# Mutating a minibinder against a Nocardioides GGDEF domain protein

The target was a GGDEF domain-containing protein from Nocardioides sp. HM61.

Target sequence: MASRELLVRRLDAAFDDARLDGTYVAVLVVELDELEQINRTLGQSVGDELLVRVGQRLSNWSRASDAVGVIAPGRFAILLPSLRAATSISARVEQLVEDMVMTIGTADRRRNVTVSVGGAVYPAHSEQAEDLLDRAQHAAERVRDAGGNDWAWHAPPTNHDHPD

Starting binder: MSEEREFFVPKDVWAEMMDILRQAGEISEEELRERLRRLADESDLDEEEAEALRQFFDYMLRILRRRRR

Modelled complex:
């Protein structure tokens, strides 16, 4: 079973809880910027070490109710359940992007590393778990294509999902 | 090298797995695997999730031990 299927099952469970409680669910996709180039220029072992570092930083960033996983090489997903407002986590996501800036490599070949983050919110962006994940992933890809080291929602929340 | 590195788990499981991995240079592989087994047993994971966790742990452990040798 692929990790995408595991994530979808947990999203479905979180949607059920959110429907009962009148809360929201967010999924974030976190993608390492330029991992392929890092592997080519600094070696596979450096790229592998970077995955360990990102994993640890996600552990420190996430909260007890969250869920975390790897959905592809260099691509992580975070499930944020039971949110009181659709965009209440925007400051936390900005912090995530900032927390992921790191330097890797040797003294002679140092490289700054960043992430691109995309997010989507149930139910505003989709009520279907796979579609919600696709929208978050597409948002991360757009951030990457625009230069990375940033984040974006798939779409603004509706009027009833007031930020702040 | 195994390509089964994908998995998704509750944050507490993720955090404890990472904590176990952080100690890879300090304790034996047998003890690390026993801690992982206990983590999987004590968590609300089904068998597929537990297997994915073990496979990801094995991959990460190989990376960490390769760098220390």
């Amino acid at each position: 079973m692929a990790s995408r299927e595991l994530l979808v099952r947990r999203l479905d469970a979180a949607f059920d809880d959110a429907r009962l409680d009148g809360t929201y669910v967010a999924v974030l996709v976190v993608e390492l910027d330029e991992l392929e180039q890092i592997n080519r220029t600094l070696g596979q072992s450096v790229g592998d070490e970077l995955l360990v570092r990102v994993g640890q930083r996600l552990s420190n960033w996430s909260r007890a109710s969250d869920a975390v996983g790897v959905i592809a090489p260099g691509r992580f997903a975070i499930l944020l359940p039971s949110l009181r407002a659709a965009t209440s986590i925007s400051a936390r996501v900005e912090q995530l992007v900032e927390d992921m800036v790191m330097t890797i490599g040797t003294a002679d070949r140092r490289r700054n590393v960043t992430v691109s983050v995309g997010g989507a919110v149930y139910p505003a962006h989709s009520e279907q778990a796979e579609d919600l994940l696709d929208r978050a992933q597409h948002a991360a890809e757009r951030v990457r294509d625009a230069g990375g080291n940033d984040w974006a929602w798939h779409a603004p929340p509706t009027n009833h999902d007031h930020p702040d | 090298m195994s390509e089964e590195r994908e998995f998704f788990v509750p944050k507490d499981v993720w955090a404890e797995m990472m904590d176990i991995l952080r100690q890879a240079g300090e304790i034996s592989e047998e003890e690390l695997r026993e801690r992982l087994r206990r983590l999987a047993d004590e968590s609300d994971l089904d068998e597929e999730e537990a297997e994915a966790l073990r496979q990801f742990f094995d991959y990460m452990l190989r990376i960490l031990r390769r760098r220390r040798r």

All complexes were computer models, and all binding outcomes were predicted from them rather than measured.

## Design 1: Phe7→Gln + Phe8→Ser + Arg67→Lys

Binder Phe7 shared a backbone hydrogen bond with target Val70, and Arg67 formed a salt bridge with target Glu49. Binder Phe8 nestled among target residues including Leu7, Val68 and Leu79. Predicted binding was weaker, and the binder could not be placed reliably. Removing two aromatic rings was a plausible cause.

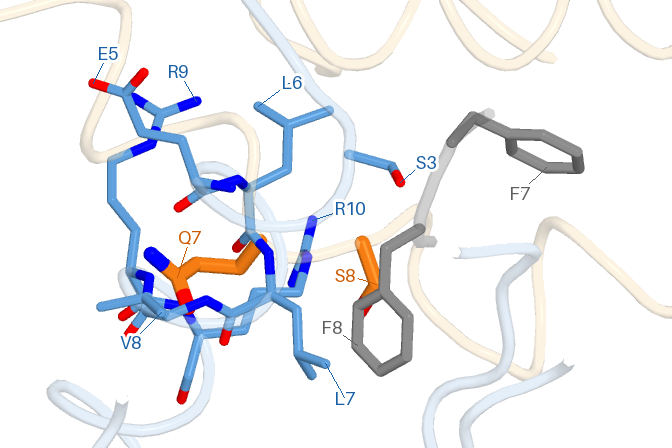
Phe7→Gln and Phe8→Ser overlaid on the earlier pose near target Leu6, Leu7 and Arg10, with old side chains gray, new ones orange and target residues blue. Throughout, dashed lines are the polar contacts of just the one model drawn; only those that persist from model to model count as bonds in the text.

## Design 2: Arg66→Gln

Binder Arg66 formed a salt bridge with target Asp48. The design scored level with the baseline, still the starting binder. Glutamine made no lasting contact, suggesting that the bridge was dispensable.

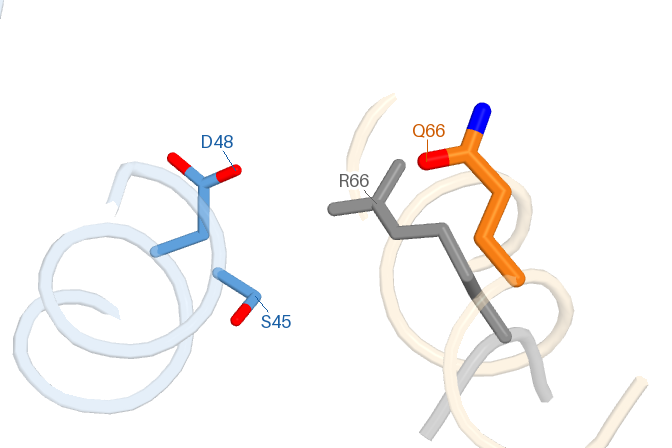
Arg66→Gln near target Ser45 and Asp48.

## Design 3: Phe8→Gln

Binder Phe8 occupied a largely hydrophobic site spanning the target's first helix and sheet. Predicted affinity decreased, and the binding geometry became uncertain. A polar amide was probably a poor substitute for the ring among these nonpolar side chains.

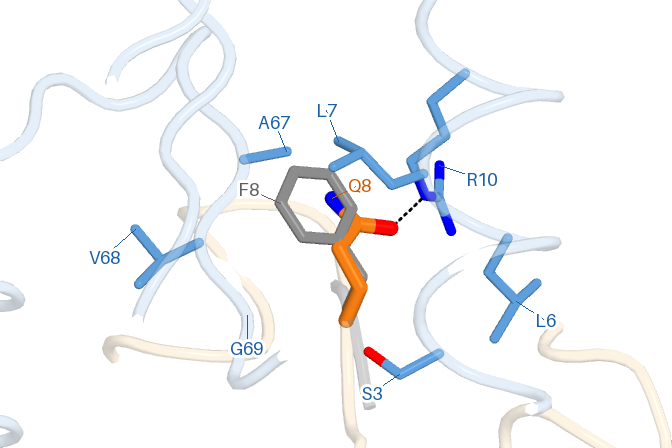
Phe8→Gln among target Leu7, Arg10, Ala67 and Val68.

## Design 4: Leu64→Ile

Binder Leu64 grazed target Val52. Predicted binding was essentially unchanged. Isoleucine did not maintain the contact, which apparently contributed little.

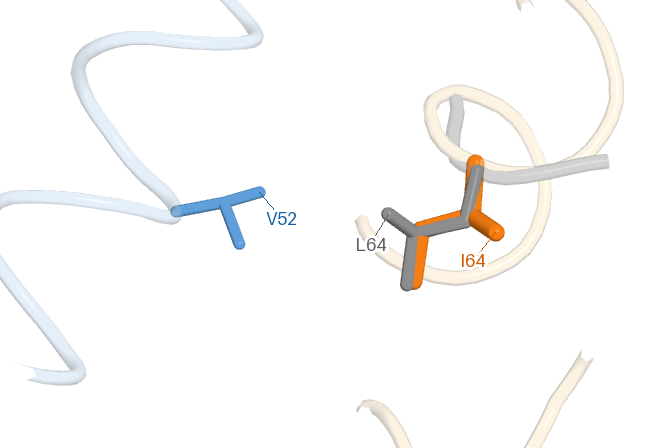
Leu64→Ile near target Val52.

## Design 5: Ala15→Gln

Binder Ala15 lay just within reach of target Ser59. The mutation was predicted to boost binding greatly, and this design became the baseline. Glutamine itself only brushed Ser59, but binder Glu6, Phe7 and Phe8 gained contacts with target Arg4, Leu6 and Ile78, respectively. The binder may have settled more snugly, although the local contacts did not explain the gain.

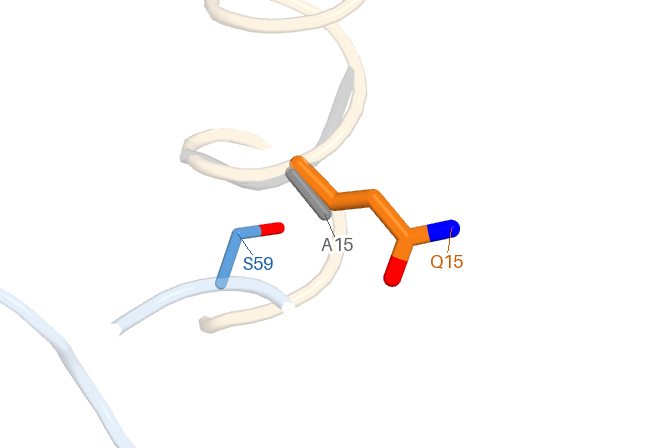
Ala15→Gln beside target Ser59.

## Design 6: Trp14→Phe

Binder Trp14 hydrogen-bonded to the backbone of target Gly55 and lay against Ser59, Val68, Val70 and Phe76. Predicted affinity held steady. Phenylalanine lost the hydrogen bond but covered much the same surface, so aromatic packing seemed to matter more.

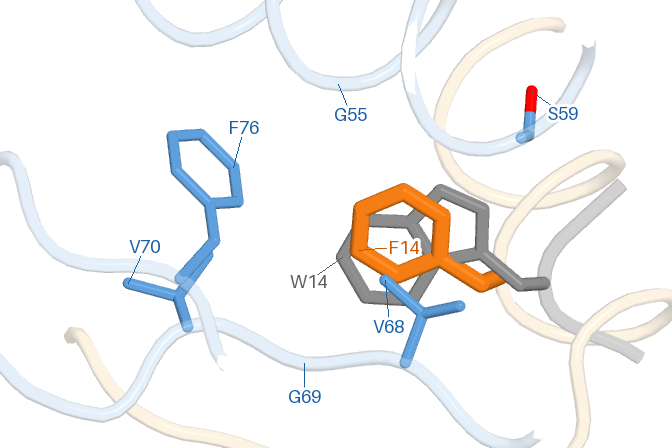
Trp14→Phe among target Gly55, Ser59, Val68 and Phe76.

## Design 7: Glu6→Leu

Binder Glu6 touched target Leu7 and Ile71, formed a salt bridge with Arg4 and shared a backbone hydrogen bond with Ser3. The design scored far below the baseline. No dependable binding mode emerged, leaving the cause unclear, though branched leucine may have fitted this loop position poorly.

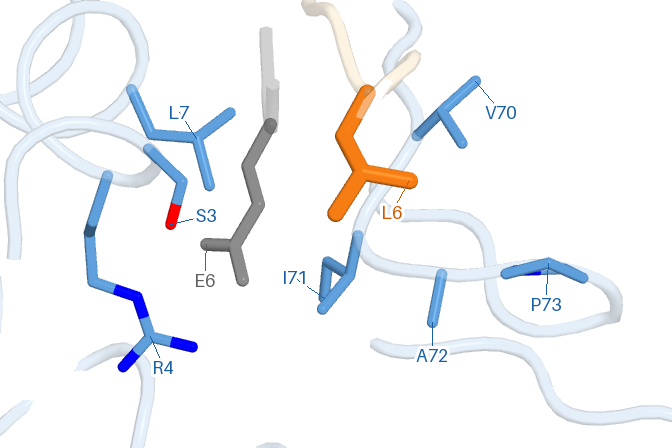
Glu6→Leu overlaid on the earlier pose near target Ser3, Arg4, Leu7 and Ile71.

## Design 8: Leu64→Trp

In the baseline, binder Leu64 rested against target Val52. The mutation was expected to hurt binding badly. Tryptophan found no steady partner, and binder Glu6 lost target Arg4 and Leu7. Since isoleucine had given up Val52 harmlessly, the ring's bulk was the likelier problem.

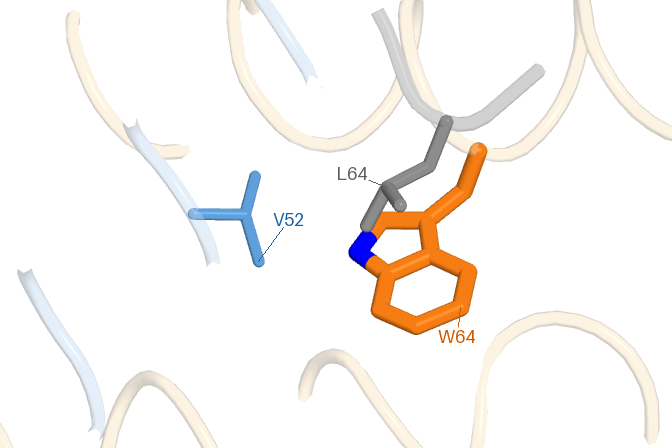
Leu64→Trp near target Val52.

## Design 9: Met18→Ser + Glu48→Arg + Met60→Ala

Both binder methionines touched target Val52, and Met18 also reached Gly55 and Gln56. Binder Glu48 sat near the like-charged target Glu5. Predicted affinity decreased sharply. Binder Arg48 paired with target Glu5 but approached the positive Arg9, while serine and alanine kept only marginal contacts. Lost packing, repulsion or both could have been responsible.

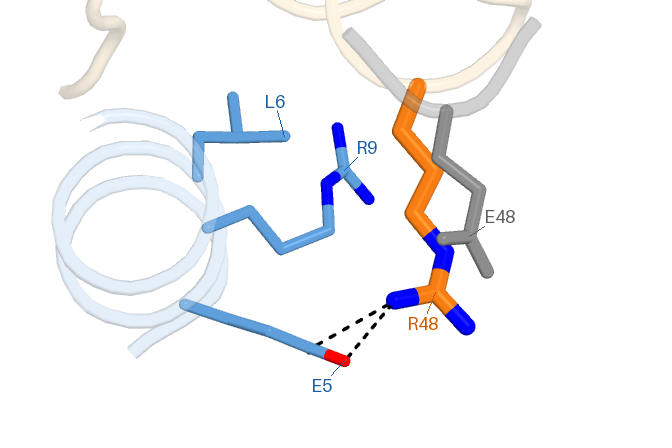
Glu48→Arg near target Glu5, Leu6 and Arg9.

## Design 10: Glu49→Arg

Binder Glu49 touched target Leu6 and formed a salt bridge with Arg10. Predicted binding was much weaker. Arginine kept the Leu6 contact but lost the bridge, and a positive charge probably clashed with target Arg9 and Arg10.

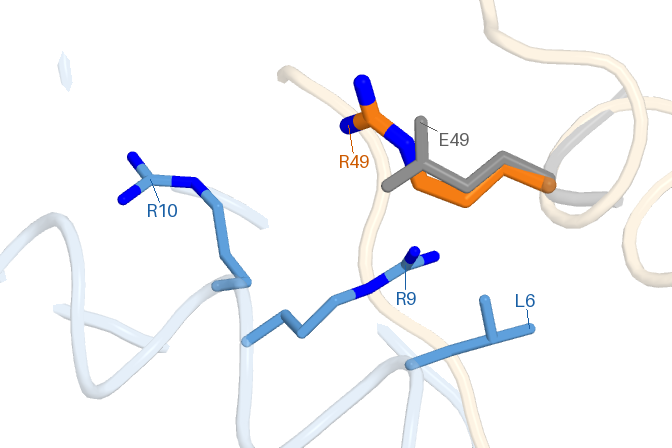
Glu49→Arg near target Leu6, Arg9 and Arg10.

## Design 11: Arg67→Met

Binder Arg67 lay along target Glu49 and paired with its charge. The substitution was predicted to diminish binding substantially. Methionine preserved the contact without the salt bridge, suggesting that the charge mattered here.

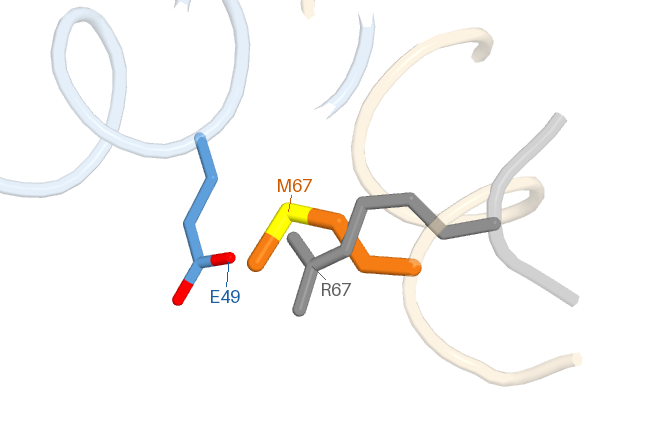
Arg67→Met beside target Glu49.

## Design 12: Tyr59→Arg

Binder Tyr59 leaned on target Leu51. The design scored about the same as the baseline, which was retained. Arginine reached target Pro73 instead, so this position seemed to tolerate different chemistry.

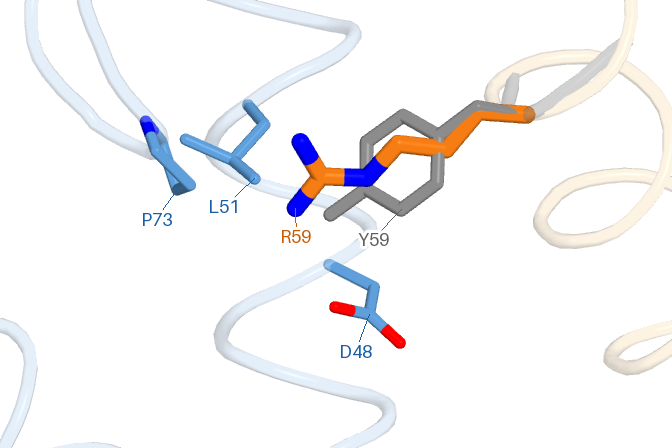
Tyr59→Arg near target Asp48, Leu51 and Pro73.

## Design 13: Glu3→Arg + Arg5→Ser + Gln15→Val

Binder Glu3 had no regular partner, Arg5 touched target Leu6, and Gln15 skimmed target Ser59. Predicted affinity fell steeply, and the binder's placement was unresolved. Losing the favorable glutamine may have contributed, but its effect could not be separated from the loop mutations.

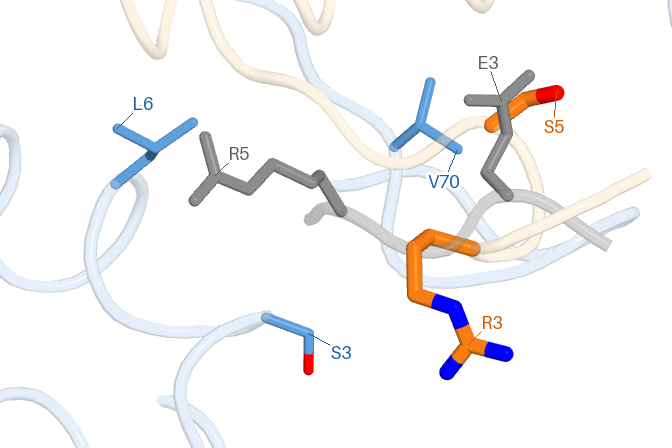
Glu3→Arg and Arg5→Ser overlaid on the earlier pose near target Ser3, Leu6 and Val70.

## Design 14: Phe8→Thr + Lys11→Glu + Asp44→Val

Binder Phe8 filled its hydrophobic site, Lys11 hydrogen-bonded to the backbones of target Ser59, Ser62 and Asp66, and Asp44 glanced off target Arg10. The combination was expected to hurt binding severely and gave no trustworthy complex. This was consistent with the earlier Phe8 replacements, though glutamate near target Asp66 could also have been unfavorable.

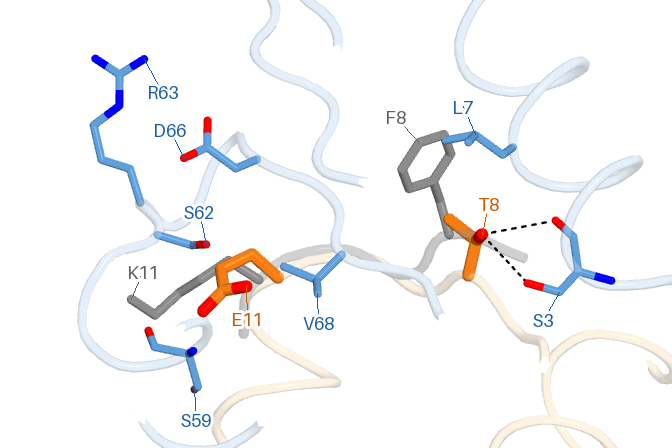
Phe8→Thr and Lys11→Glu near target Leu7, Ser62, Asp66 and Val68.

## Design 15: Glu6→Pro + Lys11→His + Ile63→Val

Binder Glu6 engaged target Ser3, Arg4, Leu7 and Ile71, Lys11 bound around the target's Ser62–Asp66 loop, and Ile63 touched target Asp48. Predicted affinity increased, and all three mutations entered the baseline.

Proline kept the same four neighbors without the salt bridge or backbone hydrogen bond. Histidine hydrogen-bonded to target Ser62, touched Arg63 and Ala64, and preserved the backbone bond to Asp66, while valine retained Asp48. Proline may have stiffened the binder's loop, but no mutation could be credited individually.

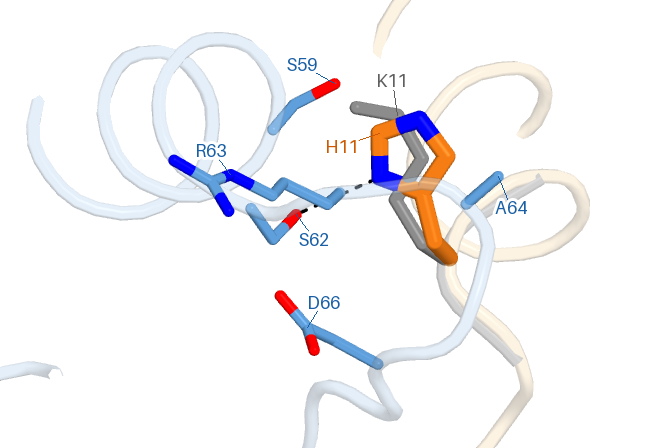
Lys11→His beside target Ser62, Arg63, Ala64 and Asp66.

## Design 16: Met1→Leu + Phe7→Leu + Glu48→Leu

Binder Met1 had no fixed partner, Phe7 touched target Leu6 and Val70, and Glu48 formed a salt bridge with target Arg9. The design scored far below the new baseline. Binder Leu7 kept only its backbone bond to target Val70, and Leu48 traded the bridge for contact with target Leu6. A new hydrogen bond between binder Leu1 and target Asp48 apparently could not offset these losses.

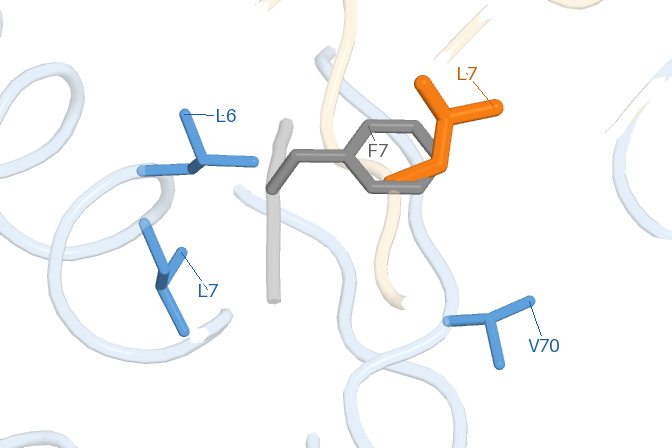
Phe7→Leu near target Leu6, Leu7 and Val70.

## Design 17: Glu4→Asp + Pro6→Tyr + Glu48→Val

Binder Glu4 brushed target Val70 and Pro73, Pro6 fitted against target Ser3, Arg4, Leu7 and Ile71, and Glu48 paired with target Arg9. Predicted binding was far weaker. Aspartate made no persistent contact, tyrosine kept only Ser3 and Ile71, and valine lost the salt bridge. Poorer loop packing and the missing charge were both plausible causes.

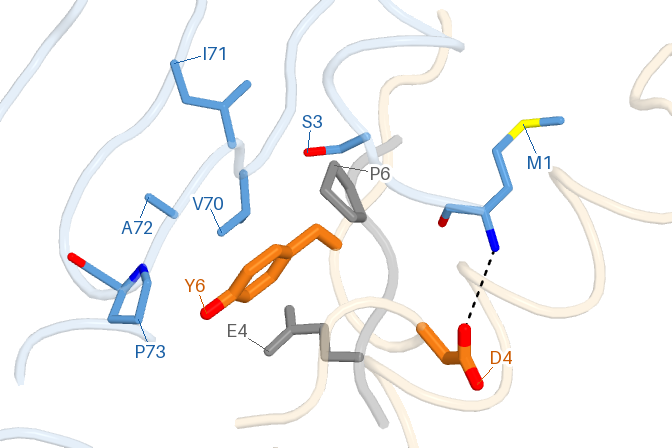
Pro6→Tyr and Glu4→Asp near target Ser3, Val70, Ile71 and Pro73, with the old binder overlaid on the new pose.

## The resulting binder

Design 15 was the best overall, carrying Glu6→Pro + Lys11→His + Ala15→Gln + Ile63→Val. Its interface was modeled with confidence, and its predicted binding was far stronger than the starting binder's.

Final binder: MSEERPFFVPHDVWQEMMDILRQAGEISEEELRERLRRLADESDLDEEEAEALRQFFDYMLRVLRRRRR

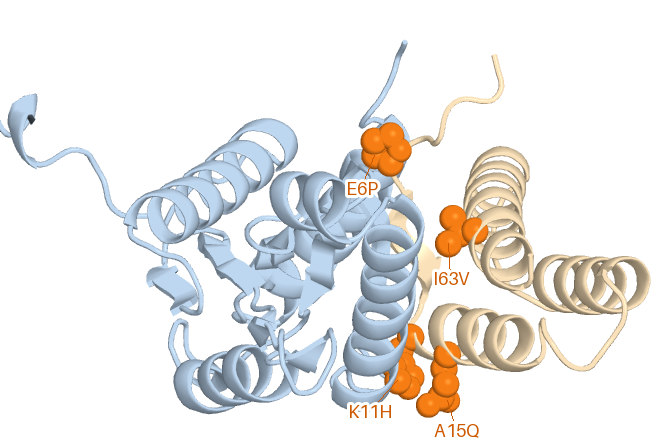
The final complex, with the target pale blue, the binder pale orange and the mutated side chains as orange spheres.

## What the predictions favored

The favored binder paired the backbone of its residues 7 and 9 with target Val70 and Val68, and anchored Phe8 in the adjoining hydrophobic site. Every polar replacement at binder position 8 accompanied weaker predicted binding. Binder position 14 accepted either aromatic ring tested. Keeping Phe7, Met18 and Met60 for nonpolar packing also looked prudent, although they were changed only in combinations.

The predictions favored complementary charges, with binder Glu49 facing target Arg10 and binder Arg67 facing target Glu49. Binder Glu48 near target Arg9 probably belonged with them, though it was never tested alone. Binder positions 59 and 66 were more permissive.

Glutamine was preferred to alanine at binder position 15, and Pro6, His11 and Val63 were favored as a set. The predictions argued against leucine and possibly tyrosine at binder position 6, tryptophan at 64, and removing or reversing the charges at 49 and 67.